# Nanobody variants against the DNA/RNA-binding protein Alba

The target was Alba, a small DNA/RNA-binding protein from archaea of the TACK group. Its site was a mostly helical surface with a hydrophobic center and polar or charged edges.

Target sequence: MSKETEIFVGKKPPMNYVLACLTAFHEGASEVVIKARGQSISKAVDVVEVIRRKFMPDAEIRKINIGTDEIPLKDGQGRRRASSISIKLGKVKKSKAK

Starting nanobody (VHH) sequence: QWQLVESGGGLVQAGGSLRLSCTASGFLANADIIGWYRQTAGNEREWVAAIDSEGRGAYADSVKGRFTISRDNAKNTVYLQMNSLKPEDTAVYYCAAFFYDTGRNTDLYEYWGQGTPVTVSS

Predicted starting complex, target first:
């Protein structure tokens, strides 16, 4: 059974989300799902790539979904539509007695 | 003007402990993440631990439970406490500072110290 954690990328600095993902793996998650909307989509991709290139080179991108979310406006009189992404990042178990 | 300086490396027996320090000066003191990496001859640098400006840390599986990363913001210094050392921990340890430019093009900027050698004898 895999343990999965979701991280929603918003307005915080990208490295906050990188650390959050690393912490989730450290705490036992086997998969982390990085989600974002609109302008945060580029940031979500950056977060995944920094993790893979600088921290966990064995981490695997297992699934990428894109879509559109409809989000009610705060004033209640309209809706906005935002592109969305969901990136599933999995930790490969290194069972090494090397 | 601005630099990362590692210290605290040396020779230690297996089962022993060392504490590494990484002091950042100038703009490097404001890095988004400070990380420790290690490298053996003929291999790529391997991530060991990282800490953010609020003190939240993360660790590679190979050191989890044995190493602790911490920081003293007043001294702009990040520490790596290495306990229960094994011969396979022998490496040159590097401190790295990471910044993201959140402008139109998001780029990782990385700055590295000179390294501090650690030898763990069996």

Numbering is sequential along each chain and follows no antibody scheme. Residues belong to the binder unless assigned to the target. The site included target M15, L19, L22 and F55, bordered by target H26, D46, K54 and K91. All structures and outcomes were predicted computationally, and none was tested by experiment. Each mutant was built from, and compared with, the best design up to that point, called the working design.

## 1. D52G

D52 in CDR2 rested against target L19. For the binder carrying D52G, predicted association with the target was favored over the starting design. G52 only grazed target L19, while R56 gained contact with target T23, and E110 packed against its salt-bridge partner, target K54. Removing a carboxylate from beside a leucine probably let the loop settle more comfortably. This mutant became the working design.

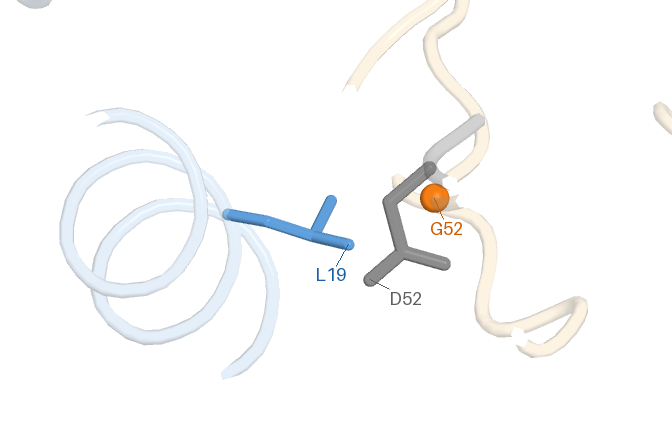
D52G beside target L19, with the old side chain in gray, the new residue in orange and the target in blue. Here and below, any dashes link polar atoms that lie close in one sampled model; the description keeps to bonds found in a majority of the models.

## 2. Y100R

Y100 in CDR3 lay against target P14 and D46, hydrogen bonding to the latter. Predicted binding of the Y100R mutant was impaired. R100 reached both residues and formed a salt bridge with target D46, but an exposed charge pair may not have replaced the fit of an aromatic ring against proline. Y100 was retained.

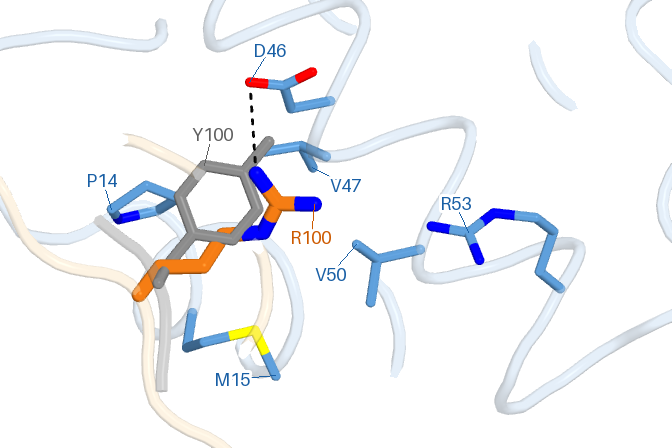
Y100R with target P14, M15, D46, V47, V50 and R53.

## 3. F98I/D107K

In CDR3, F98 contacted target M15 and K54, whereas D107 had no stable partner. Modeling suggested that, upon F98I/D107K, the binder retained about the same affinity. I98 only brushed target M15 and F55, and K107 made no lasting contact, so the ring at position 98 appeared dispensable in this pairing. Neither edit was kept.

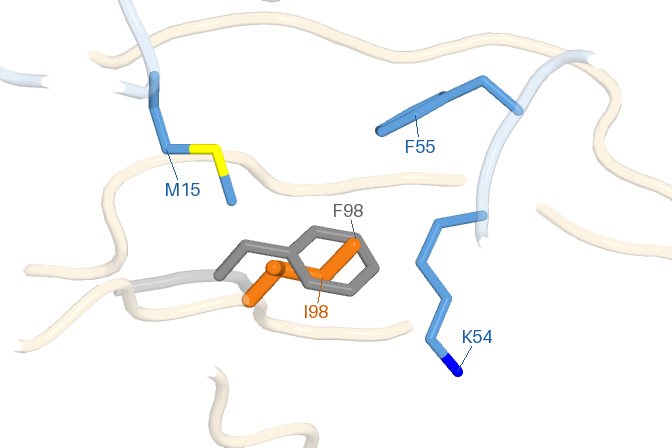
F98I with target M15, K54 and F55.

## 4. I33W/A58Q

I33 in CDR1 sat against target M15 and L19, and A58 in CDR2 against target L22. After I33W/A58Q, the computed affinity was far lower, and the mutant was dropped. The binder could not be placed reliably. Either larger side chain might have crowded the hydrophobic center.

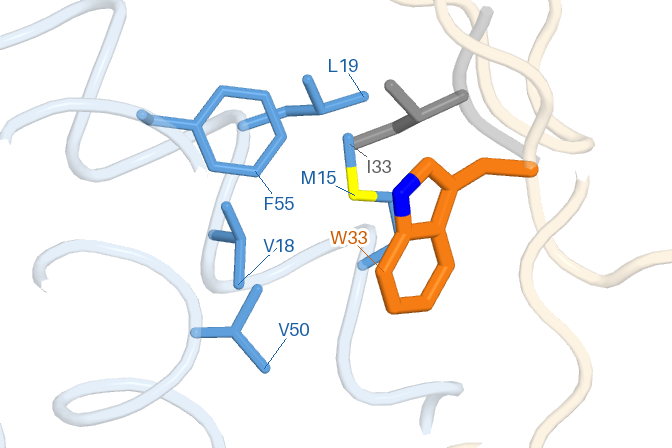
I33W with target M15, V18, L19, V50 and F55.

## 5. I33R/R56N

I33 contacted target M15 and L19, while R56 in CDR2 leaned on target T23. Computationally, the binder carrying I33R/R56N bound much less favorably than the working design, which stayed unchanged. No dependable binding geometry emerged. A charge among nonpolar side chains, or the shorter reach of asparagine, could have been responsible.

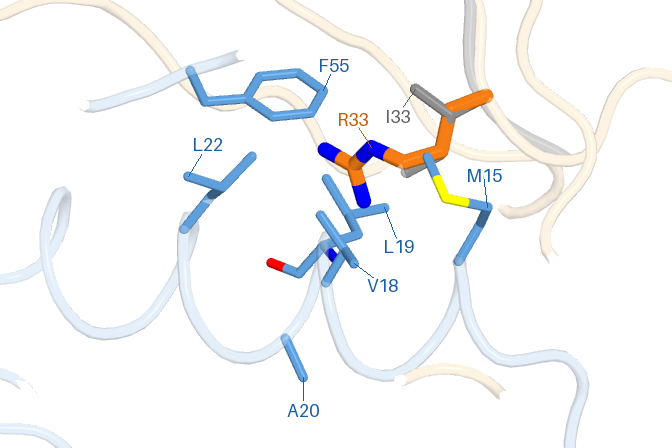
I33R, laid onto the earlier design's pose, with target M15, V18, L19, A20, L22 and F55.

## 6. D32A/Y100R

D32 in CDR1 touched target M15, and Y100 engaged target P14 and D46. For the binder carrying D32A/Y100R, predicted association was disfavored relative to the working design. Its placement was too uncertain to assign contacts. Y100R had been unfavorable alone and may explain the loss, which D32A did not reverse. Both edits were set aside.

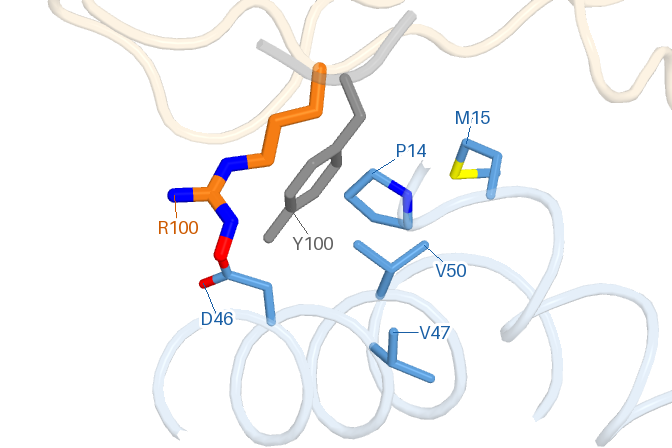
Y100R with target P14, M15, D46, V47 and V50.

## 7. G57T/D107R

G57 in CDR2 lightly touched target T23, and D107 had no persistent contact. Predicted binding of the G57T/D107R mutant was improved. T57 made a backbone hydrogen bond to target T23, I33 gained contact with target F55, and R56 reached target L19. R107 remained unengaged. Threonine may have steadied CDR2 along the helix, although its effect was not separated from the charge reversal. Both edits entered the working design.

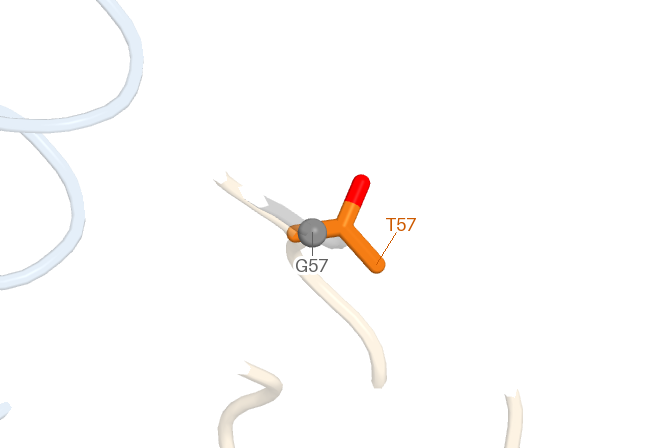
G57T, with no target residue near enough to be drawn.

## 8. N30D/N105R

Neither N30 in CDR1 nor N105 in CDR3 consistently met the target. Modeling suggested that the binder roughly kept its affinity upon N30D/N105R. The new residues also lacked partners, which probably explains why their charges mattered little. The edits were not adopted.

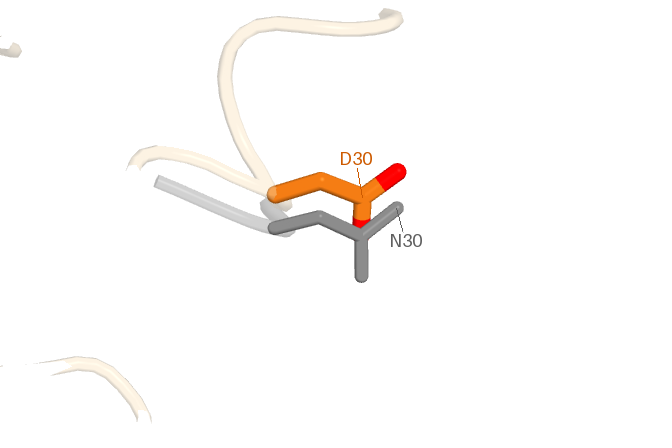
N30D, with no target residue close enough to show.

## 9. I51M/G52H

I51 and G52 in CDR2 each skimmed target L19. After I51M/G52H, the expected affinity was lower. M51 had no stable contact, whereas H52 packed against target M15, N16 and L19 and hydrogen bonded to that asparagine. These added contacts did not explain the decline. Bulk at position 52 may have strained the loop, though I51M could also have contributed. The working design was unchanged.

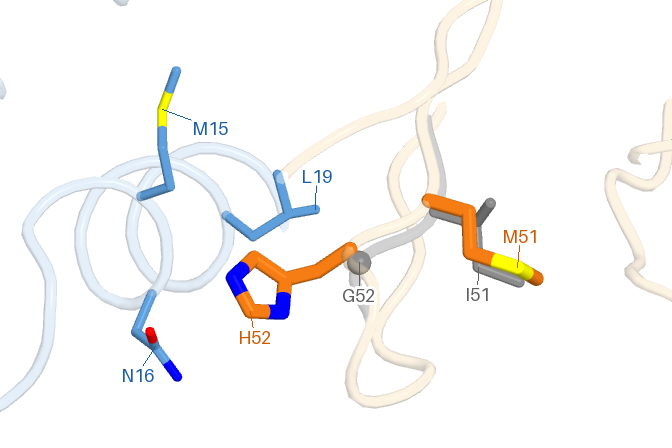
I51M/G52H with target M15, N16 and L19.

## 10. I33V/I51F

I33 lay against target M15, L19 and F55, and I51 marginally contacted target L19. Computationally, the binder carrying I33V/I51F bound comparably to the working design. V33 kept target M15 and L19 but lost target F55, and F51 had no regular partner. New packing of A50 against target L19 perhaps compensated. Neither edit was carried forward.

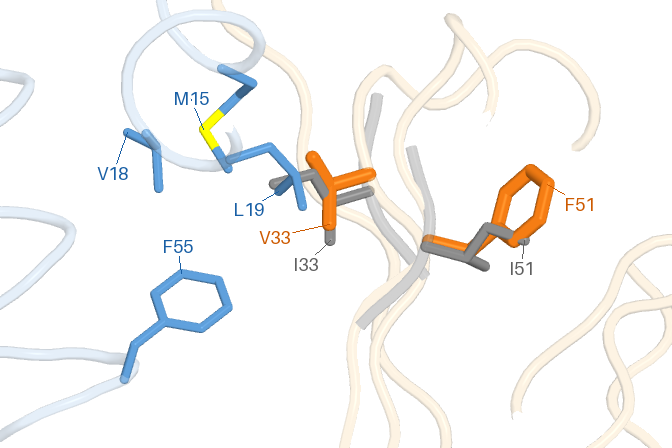
I33V/I51F with target M15, V18, L19 and F55.

## 11. S53R

S53 in CDR2 made no sustained contact with the target. For the binder carrying S53R, predicted association was on par with the working design. Arginine found no partner either, suggesting that this position lay outside the interface. S53 was retained.

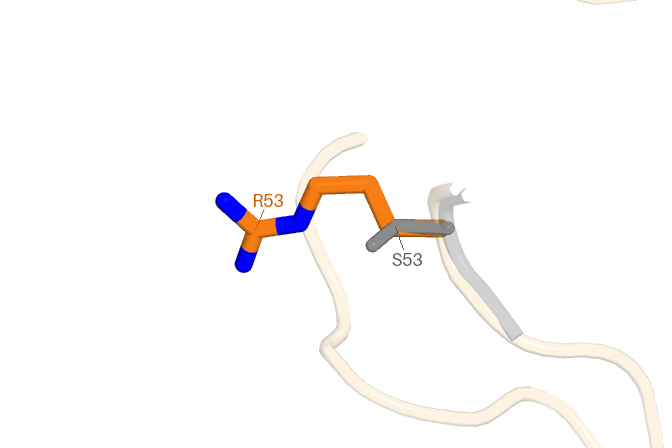
S53R, with no target residue within drawing range.

## 12. I34T/T106P

I34 in CDR1 had no stable target contact, and T106 in CDR3 just reached target D46. Modeled binding of the I34T/T106P mutant was improved. Contacts at both positions stayed much the same and offered no explanation. Proline may have stiffened CDR3, or threonine may have adjusted the packing beneath CDR1. Both edits joined the working design.

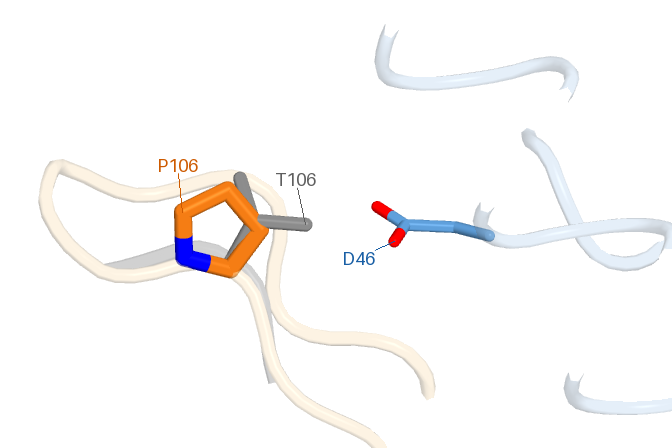
T106P with target D46.

## 13. I33Y/R56F

I33 now nestled against target M15, V18 and F55, and R56 ran along target L19, A20 and T23. Modeling suggested that, upon I33Y/R56F, the binder lost much of its affinity. Its position on the target was uncertain. As with tryptophan, a ring at position 33 may have been too large, but losing R56 was also a plausible cause. The mutant was discarded.

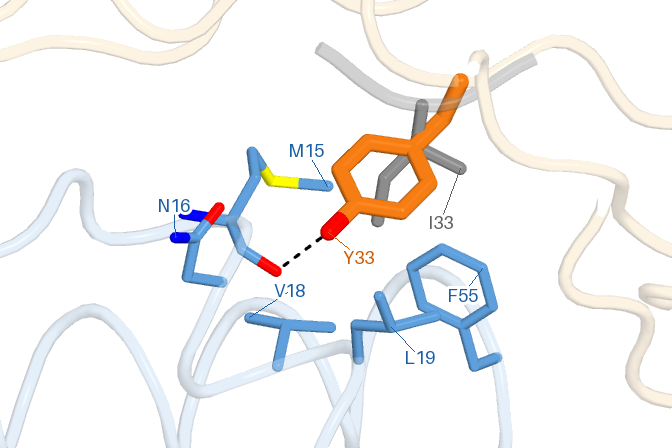
I33Y with target M15, N16, V18, L19 and F55.

## 14. A50F/T102Y

A50 in CDR2 grazed target L19 and F55, while T102 in CDR3 rested on target P14. After A50F/T102Y, the predicted affinity was far lower, and neither edit was kept. No reliable complex was obtained. Both edits put large rings where small residues already met the target, so crowding at either was possible.

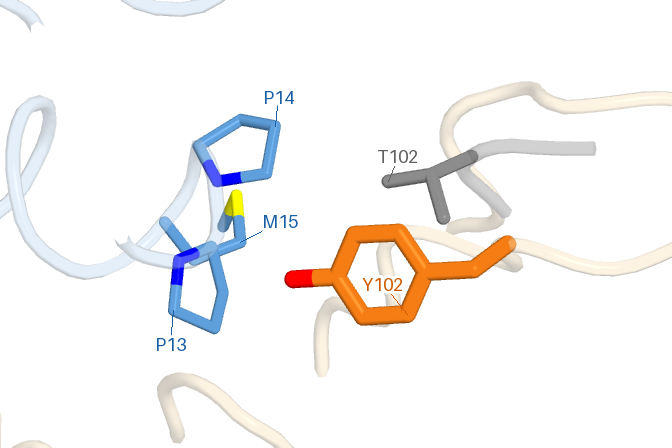
T102Y with target P13, P14 and M15.

## 15. G52V/R56L

G52 scarcely met target L19, and R56 covered target L19, A20 and T23. Computationally, the binder carrying G52V/R56L bound far less favorably than the working design, which was retained. V52 packed against target M15 and L19, and E54 gained a hydrogen bond to target N16, but L56 only brushed target N16 and L19. I33, Y59 and F98 lost their packing against target V18, H26 and M15, respectively. Added bulk at position 52, shorter reach at 56, or both probably shifted the binder.

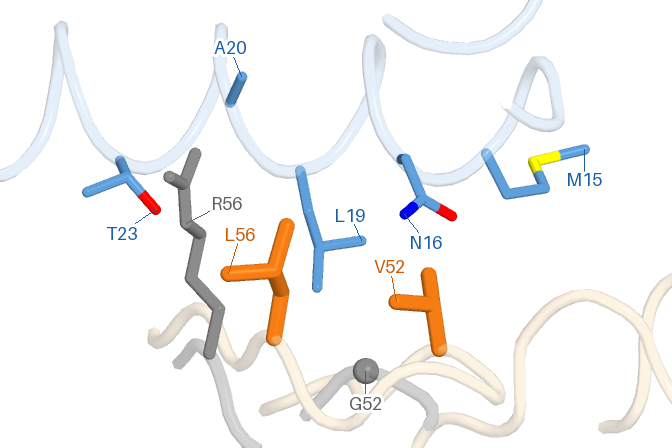
G52V/R56L with target M15, N16, L19, A20 and T23.

## 16. R56Y/F98H

R56 lay along target L19, A20 and T23, and F98 contacted target M15, K54 and F55. For the binder carrying R56Y/F98H, predicted association was strongly disfavored, and the edits were dropped. New contacts could not be assigned with confidence. Tyrosine may have followed the helix less well than flexible arginine, or histidine may have been too polar for its surroundings.

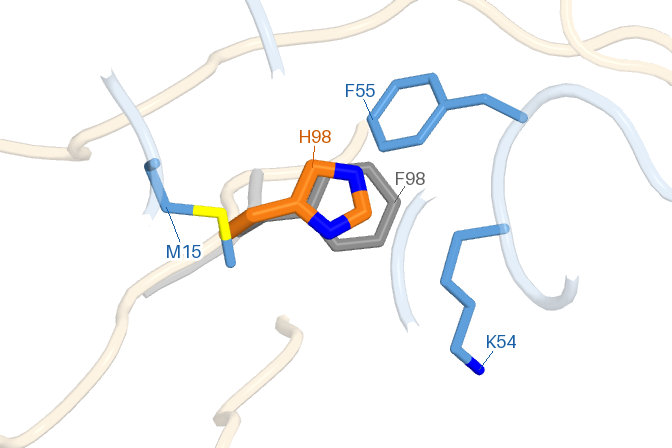
F98H with target M15, K54 and F55.

## The resulting design and its interface

The best design overall carried I34T/D52G/G57T/T106P/D107R. It was predicted to bind far better than the start, with moderate confidence in the modeled interface.

Final sequence: QWQLVESGGGLVQAGGSLRLSCTASGFLANADITGWYRQTAGNEREWVAAIGSEGRTAYADSVKGRFTISRDNAKNTVYLQMNSLKPEDTAVYYCAAFFYDTGRNPRLYEYWGQGTPVTVSS

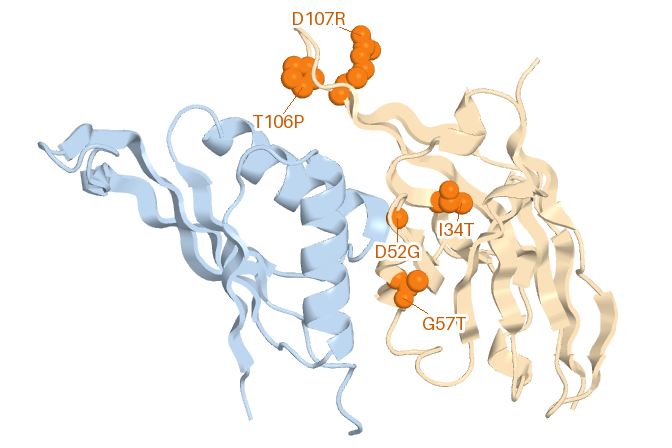
The whole final complex, with the target in pale blue, the binder in pale orange and side chains that differ from the start as orange spheres.

The predictions favored close nonpolar coverage of the target's center by I33, W47, A58, F98 and L108. Around it, Y37 and K64 hydrogen bonded to the backbones of target K54 and H26, respectively, while D61 and E110 formed salt bridges with target K91 and K54. These polar contacts were not tested by editing.

Among edited positions, the predictions favored a branched aliphatic residue at 33, glycine at 52, and tyrosine over arginine at 100. A hydrophobic side chain appeared suitable at 98, as did arginine at 56 and threonine at 57 beside target T23. T34, P106 and R107 came from favorable pairs without individual credit, and positions 30, 53 and 105 tolerated the charges tried.

The predictions argued against rings or a positive charge at 33, added bulk at 50, 52, 58 or 102, and replacement of R56, although each warning rested on paired edits. Overall, they favored side chains that left room for the target's helices, and an extra salt bridge or hydrogen bond did not by itself ensure better predicted binding.